Side-chain swaps in a nanobody against a YdhG-like protein

The starting design is a 126-residue nanobody (VHH) modelled on a YdhG-like domain-containing protein from Rhodobacterales. All structures and effects on binding here are computed, and none is measured. Residues are numbered sequentially along each chain, not by an antibody scheme.

Target: MSEGVSSFADTQPMPDLPDDIQTQVKKWPAPAQAHFTALRGIVHEVAQRAEIGGLTETLKWGQPSWLPTRPRIGSTLRCDWHETAPQRLSLYVHCQTTLAETMRTLYPGAFAYEGNRALHLALDAPLPEATIDHCALLTLTYHRKSA

Starting nanobody: QVQLQESGGGLVQAGGSLRLSCAASGNISKIYLIGWYRQAPGKERELVASILYNGVTNYADSVKGRFTISRDNAKNTVYLQMNSLKPEDTAVYYCAASQNVWILNFGRDASEYDYWGQGTQVTVSS

All three CDR loops meet a largely helical surface. In CDR1, Lys30 forms a salt bridge with target Glu51, and Tyr32 lies against target Leu137 and Ala147. In CDR2, Tyr53 and Asn54 hydrogen-bond to the helix carrying target Ala130, Asp133 and His134, while Asn54 and Val56 reach target Tyr107. In CDR3, Val101 touches target Leu137 and Ala147, Trp102 covers a mostly hydrophobic patch, and Phe106 rests on target Leu106. Each design is made from, and compared with, the best so far, called the reference.

1. Arginine goes in place of Tyr32, which lies on target Leu137 and Ala147, and leucine in place of Val56, which touches target Tyr107. Predicted affinity falls. Arg32 only grazes target Arg49, Ala50 and Leu137, while Leu56 keeps the Tyr107 contact. The nanobody shifts, and its Asn54 loses a hydrogen bond to Tyr107. A charged chain may cover this nonpolar spot less well than a ring, but either swap could be responsible.

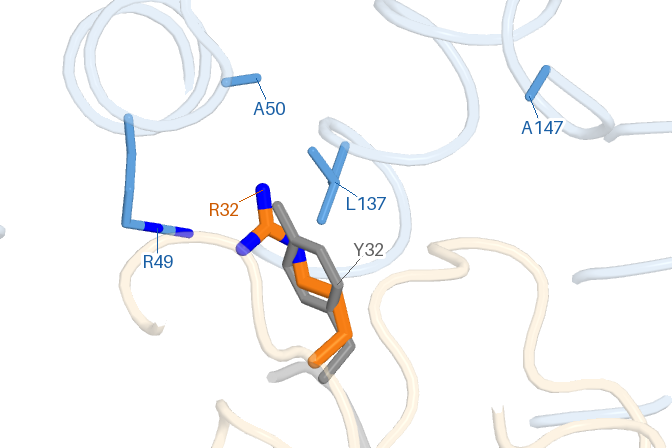
Arginine (orange) in place of Tyr32 (gray), with target Arg49, Ala50, Leu137 and Ala147 in blue. Throughout, dashed lines are the polar contacts of just the one model drawn; the text goes by what most predictions agree on, which may be fewer bonds.

2. Asparagine goes in place of Val101, which sits against target Leu137 and Ala147. Predicted affinity is essentially unchanged, and the starting design remains the reference. Asn101 keeps Leu137, gives up Ala147 and hydrogen-bonds to target Thr141. The polar gain probably offsets the lost packing.

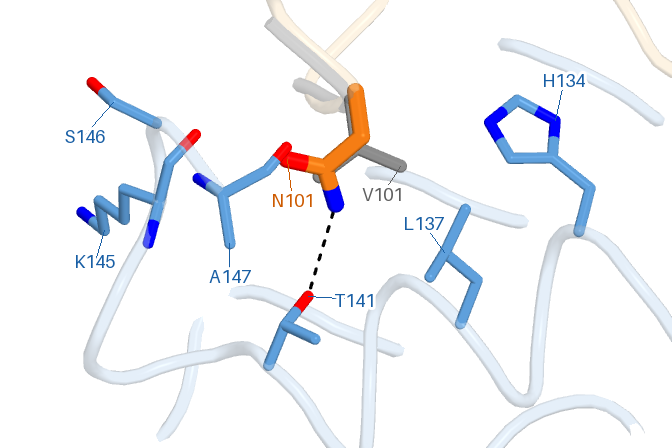
Asparagine in place of Val101, near target Leu137, Thr141 and Ala147.

3. Arginine goes in place of the same Val101, with its contacts to target Leu137 and Ala147. Predicted affinity rises, and this design becomes the reference. Arg101 lies along target Leu137, Leu138 and Thr141, hydrogen-bonding to the Thr141 side chain and the backbones of Thr141, Arg144 and Ser146. Its own backbone bonds to target His134, which nanobody Ile103 now also touches. A long nonpolar stem tipped with hydrogen-bond donors seems to suit this site, despite the like charge of Arg144 nearby.

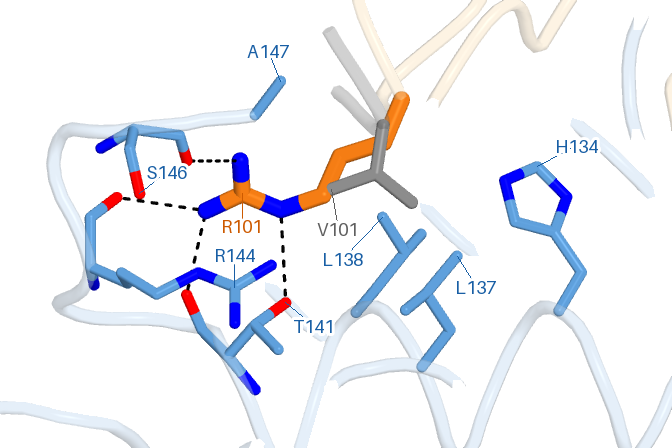
Arginine in place of Val101, among target His134, Leu137, Leu138, Thr141, Arg144 and Ser146.

4. Serine goes in place of Arg101, which spans from target Leu137 to the backbone of the C-terminal tail. The design underperforms in silico. Ser101 touches only Leu137, and as the pose moves, nanobody Tyr32 leaves target Ala147 and Trp102 leaves target Thr102. Serine is probably too short to sustain the hydrogen-bond network.

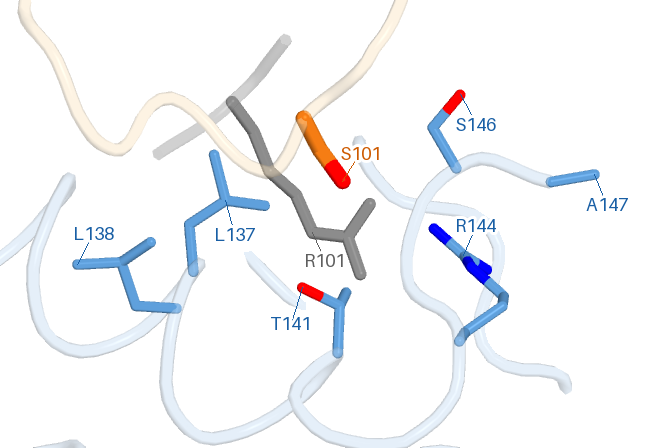
Serine in place of Arg101, with target Leu137, Thr141, Arg144 and Ser146.

5. Glutamate goes in place of Asn54, which hydrogen-bonds to target Tyr107 and the Ala130 backbone, and leucine in place of Arg101, which bonds to the target's tail. Predicted affinity decreases sharply. No reliable binding mode emerges, so there are no new contacts to interpret. Neither replacement side chain can ordinarily donate a hydrogen bond, which may matter, but their effects cannot be separated.

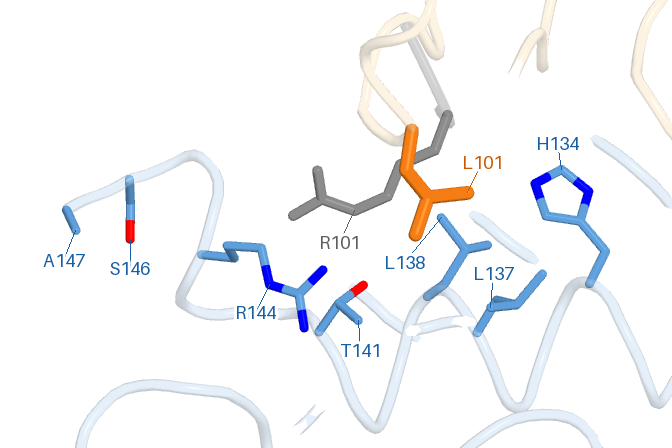
Leucine in place of Arg101, with target Leu137, Leu138, Thr141 and Arg144.

6. Threonine goes in place of Arg101, the partner of target Thr141, Arg144 and Ser146. The modelled interface deteriorates. Thr101 touches Leu137 and keeps a hydrogen bond to Thr141, but misses the tail. In the altered pose, nanobody Trp102 gains a bond to the target Leu138 backbone, while Tyr32 and Ile103 lose packing. A short polar residue apparently recovers only part of what arginine supplies.

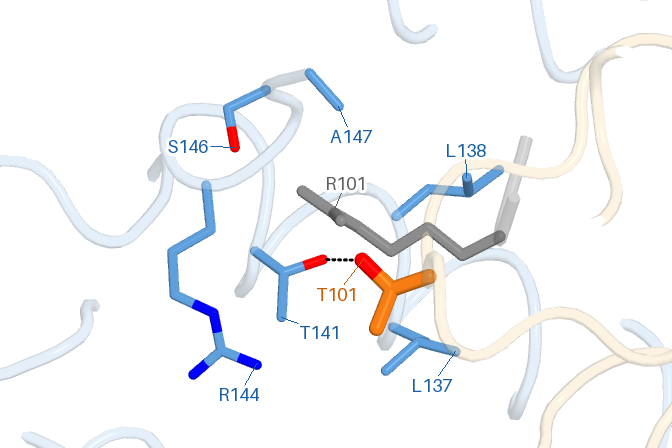
Threonine in place of Arg101, beside target Leu137, Thr141 and Arg144.

7. Phenylalanine goes in place of Asn54, bonded to target Tyr107 and Ala130, and methionine in place of Trp102, which covers target Leu99, Thr102, Leu138 and Tyr142. Predicted affinity decreases. Phe54 rests on target Ala130 and His134 without those hydrogen bonds, and Met102 leaves the patch, keeping just a bond from its backbone to His134. The nanobody settles differently, touching target Phe8 and Arg49. Both the lost bonds and the uncovered patch could contribute.

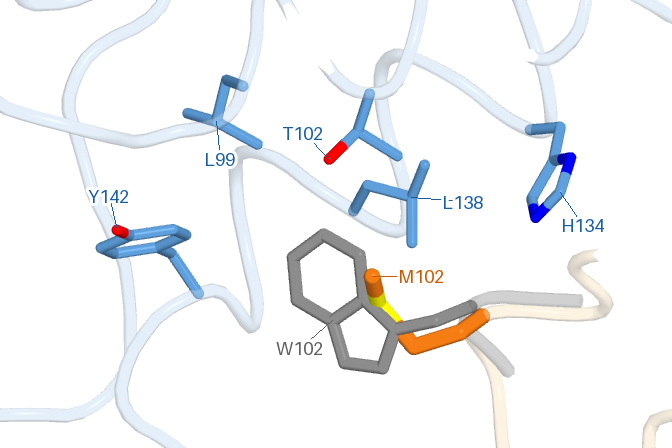
Methionine in place of Trp102, with target Leu99, Thr102, His134, Leu138 and Tyr142.

8. Phenylalanine goes in place of Val56, which in the reference only brushes target Tyr107. This design outperforms in silico and becomes the reference. Phe56 lies against both Tyr107 and target Ala130. Its broad nonpolar ring likely fills space that valine leaves open.

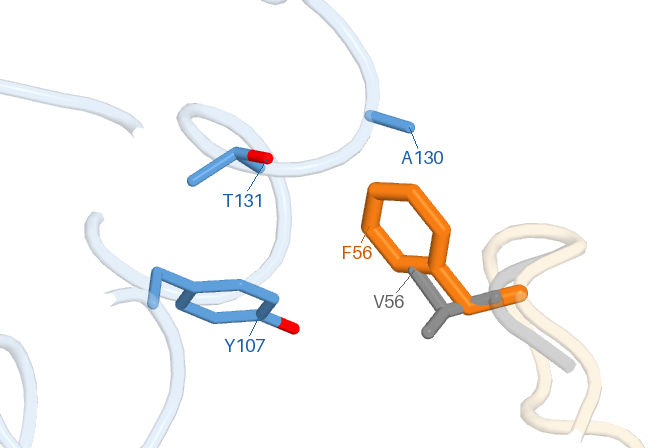
Phenylalanine in place of Val56, near target Tyr107, Ala130 and Thr131.

9. Leucine goes in place of Arg101, which links the target's helix and tail, and isoleucine in place of Phe106, which rests on target Leu106 and Tyr107. Predicted affinity falls steeply. Leu101 retains only target Leu137, and Ile106 only target Leu106. The pose changes, and nanobody Lys30 and Ile103 lose packing. The missing arginine network is a likely cause, given the single swaps at 101, though the lost ring may add to it.

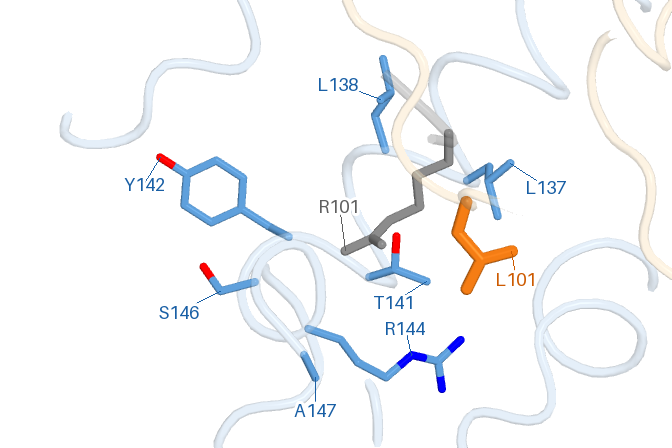
Leucine in place of Arg101, with target Leu137, Thr141, Arg144 and Ser146.

10. Isoleucine goes in place of Gln99, which skims target Ala147, and serine in place of Arg101, with its bonds to target Thr141 and the tail. The modelled interface deteriorates markedly. Ile99 finds no lasting partner, while Ser101 touches target Leu137 and bonds to Arg144. The nanobody shifts, parting its Lys30 from target Ala147 and its Trp102 from target Thr102. Serine was already unfavorable in design 4, but the reference has since changed, so the share due to Ile99 is uncertain.

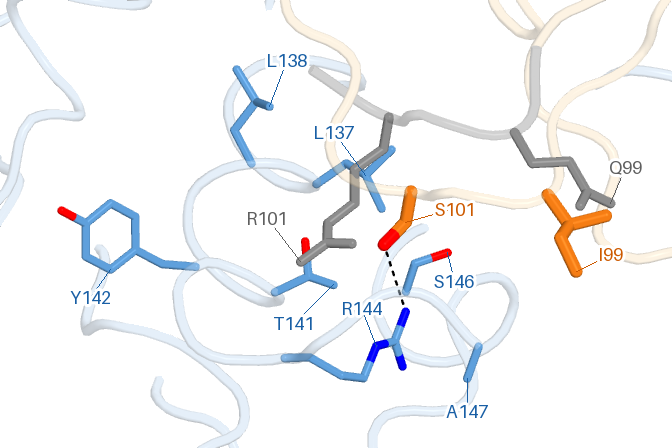
Serine in place of Arg101 and isoleucine in place of Gln99, with target Leu137, Arg144 and Ala147.

11. Histidine goes in place of Phe56, which contacts target Tyr107 and Ala130. Predicted affinity falls. His56 keeps Tyr107 but loses Ala130, suggesting that a smaller, more polar ring covers this surface less well.

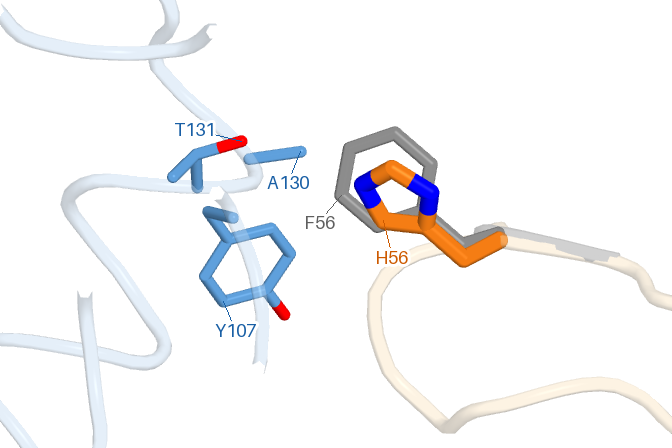
Histidine in place of Phe56, near target Tyr107, Ala130 and Thr131.

12. Leucine goes in place of both Trp102, on the patch around target Leu99 and Leu138, and Phe106, on target Leu106 and Tyr107. The design underperforms in silico by a wide margin. The new leucine at 106 keeps both partners, but the one at 102 makes only glancing contacts, and nanobody Arg101 loses target Leu138. This points toward the loss of tryptophan's broad ring, although that swap is not tested alone.

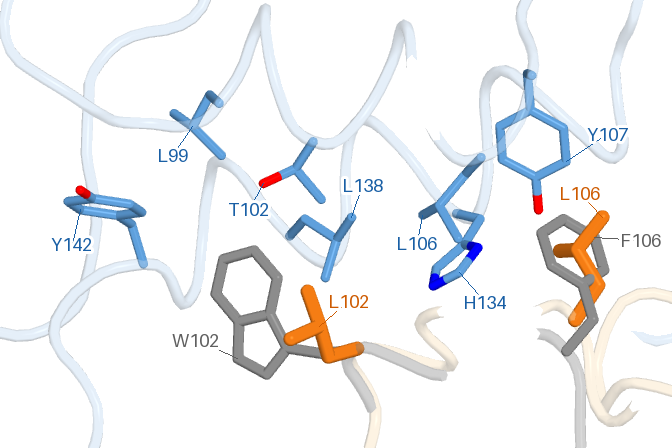
Leucines in place of Trp102 and Phe106, with target Leu99, Thr102, Leu106, Tyr107, Leu138 and Tyr142.

13. Leucine goes in place of Asn54, which hydrogen-bonds to target Tyr107 and the Ala130 backbone. Predicted affinity decreases greatly. Leu54 touches target Ala130 and Asp133 but forms neither bond, and the salt bridge from nanobody Lys30 to target Glu51 also disappears. Because the two side chains are similar in size, the amide's hydrogen bonding is probably what matters.

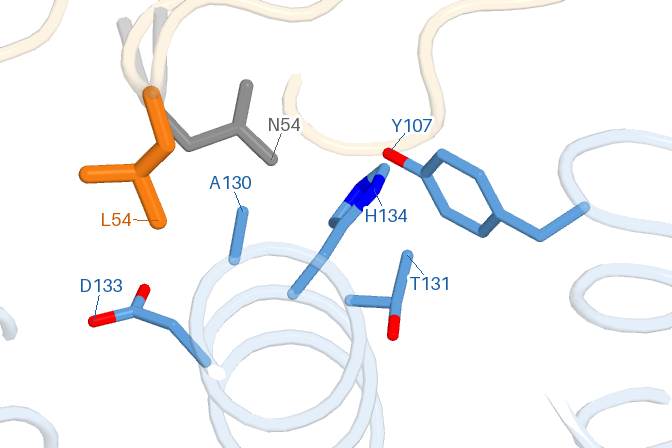
Leucine in place of Asn54, with target Tyr107, Ala130 and Asp133.

14. Lysine goes in place of Tyr32, which lies on target Leu137 and Ala147, and phenylalanine in place of Leu52, which hardly reaches target Tyr107. The modelled interface deteriorates severely. The nanobody has no dependable placement, so contacts cannot explain the result. As in design 1, a positive charge replaces the ring at 32, but again a second swap clouds the inference.

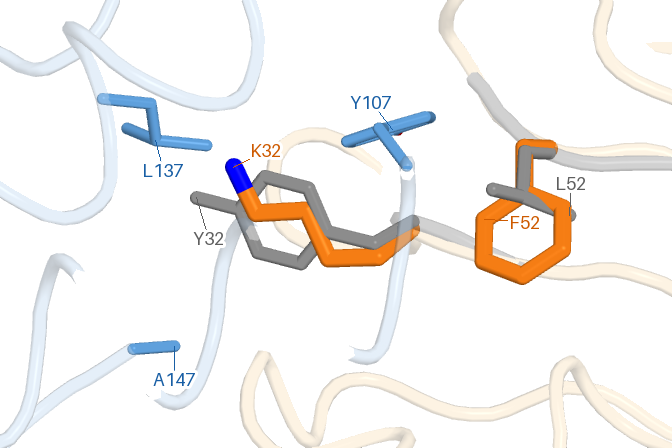
Lysine in place of Tyr32 and phenylalanine in place of Leu52, laid onto the reference pose beside target Tyr107, Leu137 and Ala147.

15. Isoleucine goes in place of Tyr53, which hydrogen-bonds to target Asp133 and the His134 backbone and lies over His134 and Leu137. Predicted affinity falls a long way. Ile53 instead meets target Phe8 and Arg49 in a displaced pose, and nanobody Arg101 loses target Leu138 and its bond to Ser146. Tyrosine's ring and hydroxyl together probably hold CDR2 in position on the helix.

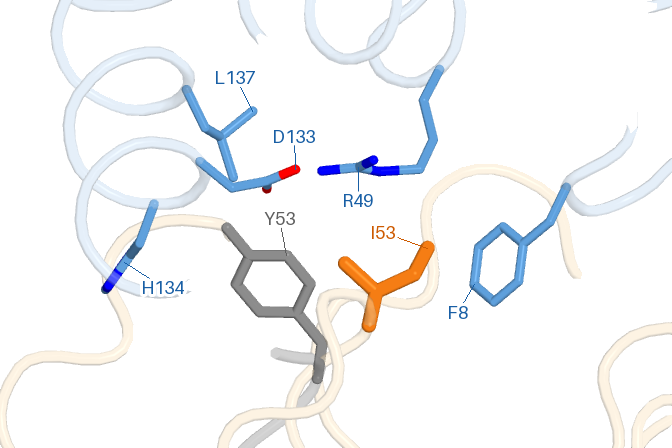
Isoleucine in place of Tyr53, with target Phe8, Arg49, Asp133, His134 and Leu137.

16. Arginine goes in place of Lys30, which pairs with target Glu51 and bonds to the Ala147 backbone, and valine in place of Ile103, which touches target His134. Predicted affinity increases, and the design becomes the reference. Arg30 keeps lysine's contacts and adds a hydrogen bond to the target Ala50 backbone, while Val103 stays on His134. The extra donors of arginine offer a plausible reason, but neither swap is isolated.

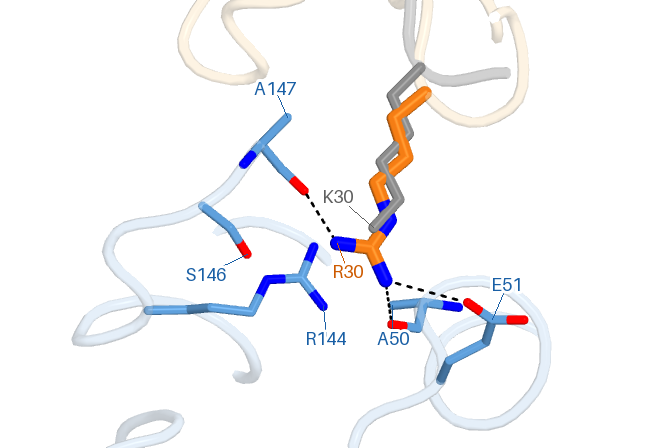
Arginine in place of Lys30, with target Ala50, Glu51, Arg144 and Ala147.

Design 16 is the best overall, carrying Arg30, Phe56, Arg101 and Val103. Its interface is confidently modelled, and its predicted affinity is far above that of the start.

Final nanobody: QVQLQESGGGLVQAGGSLRLSCAASGNISRIYLIGWYRQAPGKERELVASILYNGFTNYADSVKGRFTISRDNAKNTVYLQMNSLKPEDTAVYYCAASQNRWVLNFGRDASEYDYWGQGTQVTVSS

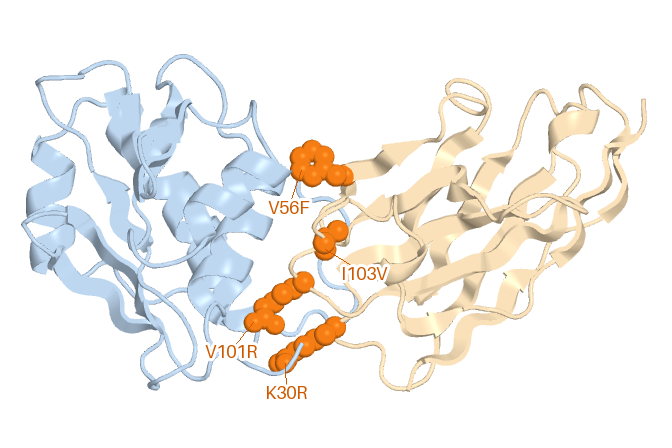
The final complex, with the target in pale blue, the nanobody in pale orange and the side chains that differ from the start as orange spheres.

Against this target, the predictions favor hydrogen bonds to exposed backbone combined with aromatic cover of nonpolar surfaces. The clearest evidence is for nanobody Arg101, reaching from target Leu137 to the tail; Tyr53, on target Asp133 and His134; Asn54, bridging target Tyr107 and Ala130; and Phe56, packed against that same pair. Paired swaps give more tentative support for keeping Trp102 on the Leu99 and Leu138 patch, Tyr32 on target Leu137 and Phe106 on target Leu106, and for placing arginine at 30 beside target Glu51. The predictions disfavor short or purely hydrophobic side chains at 101, aliphatic replacements at 53 or 54, and histidine at 56. With less certainty, they also disfavor smaller residues at 102 and positive charge at 32.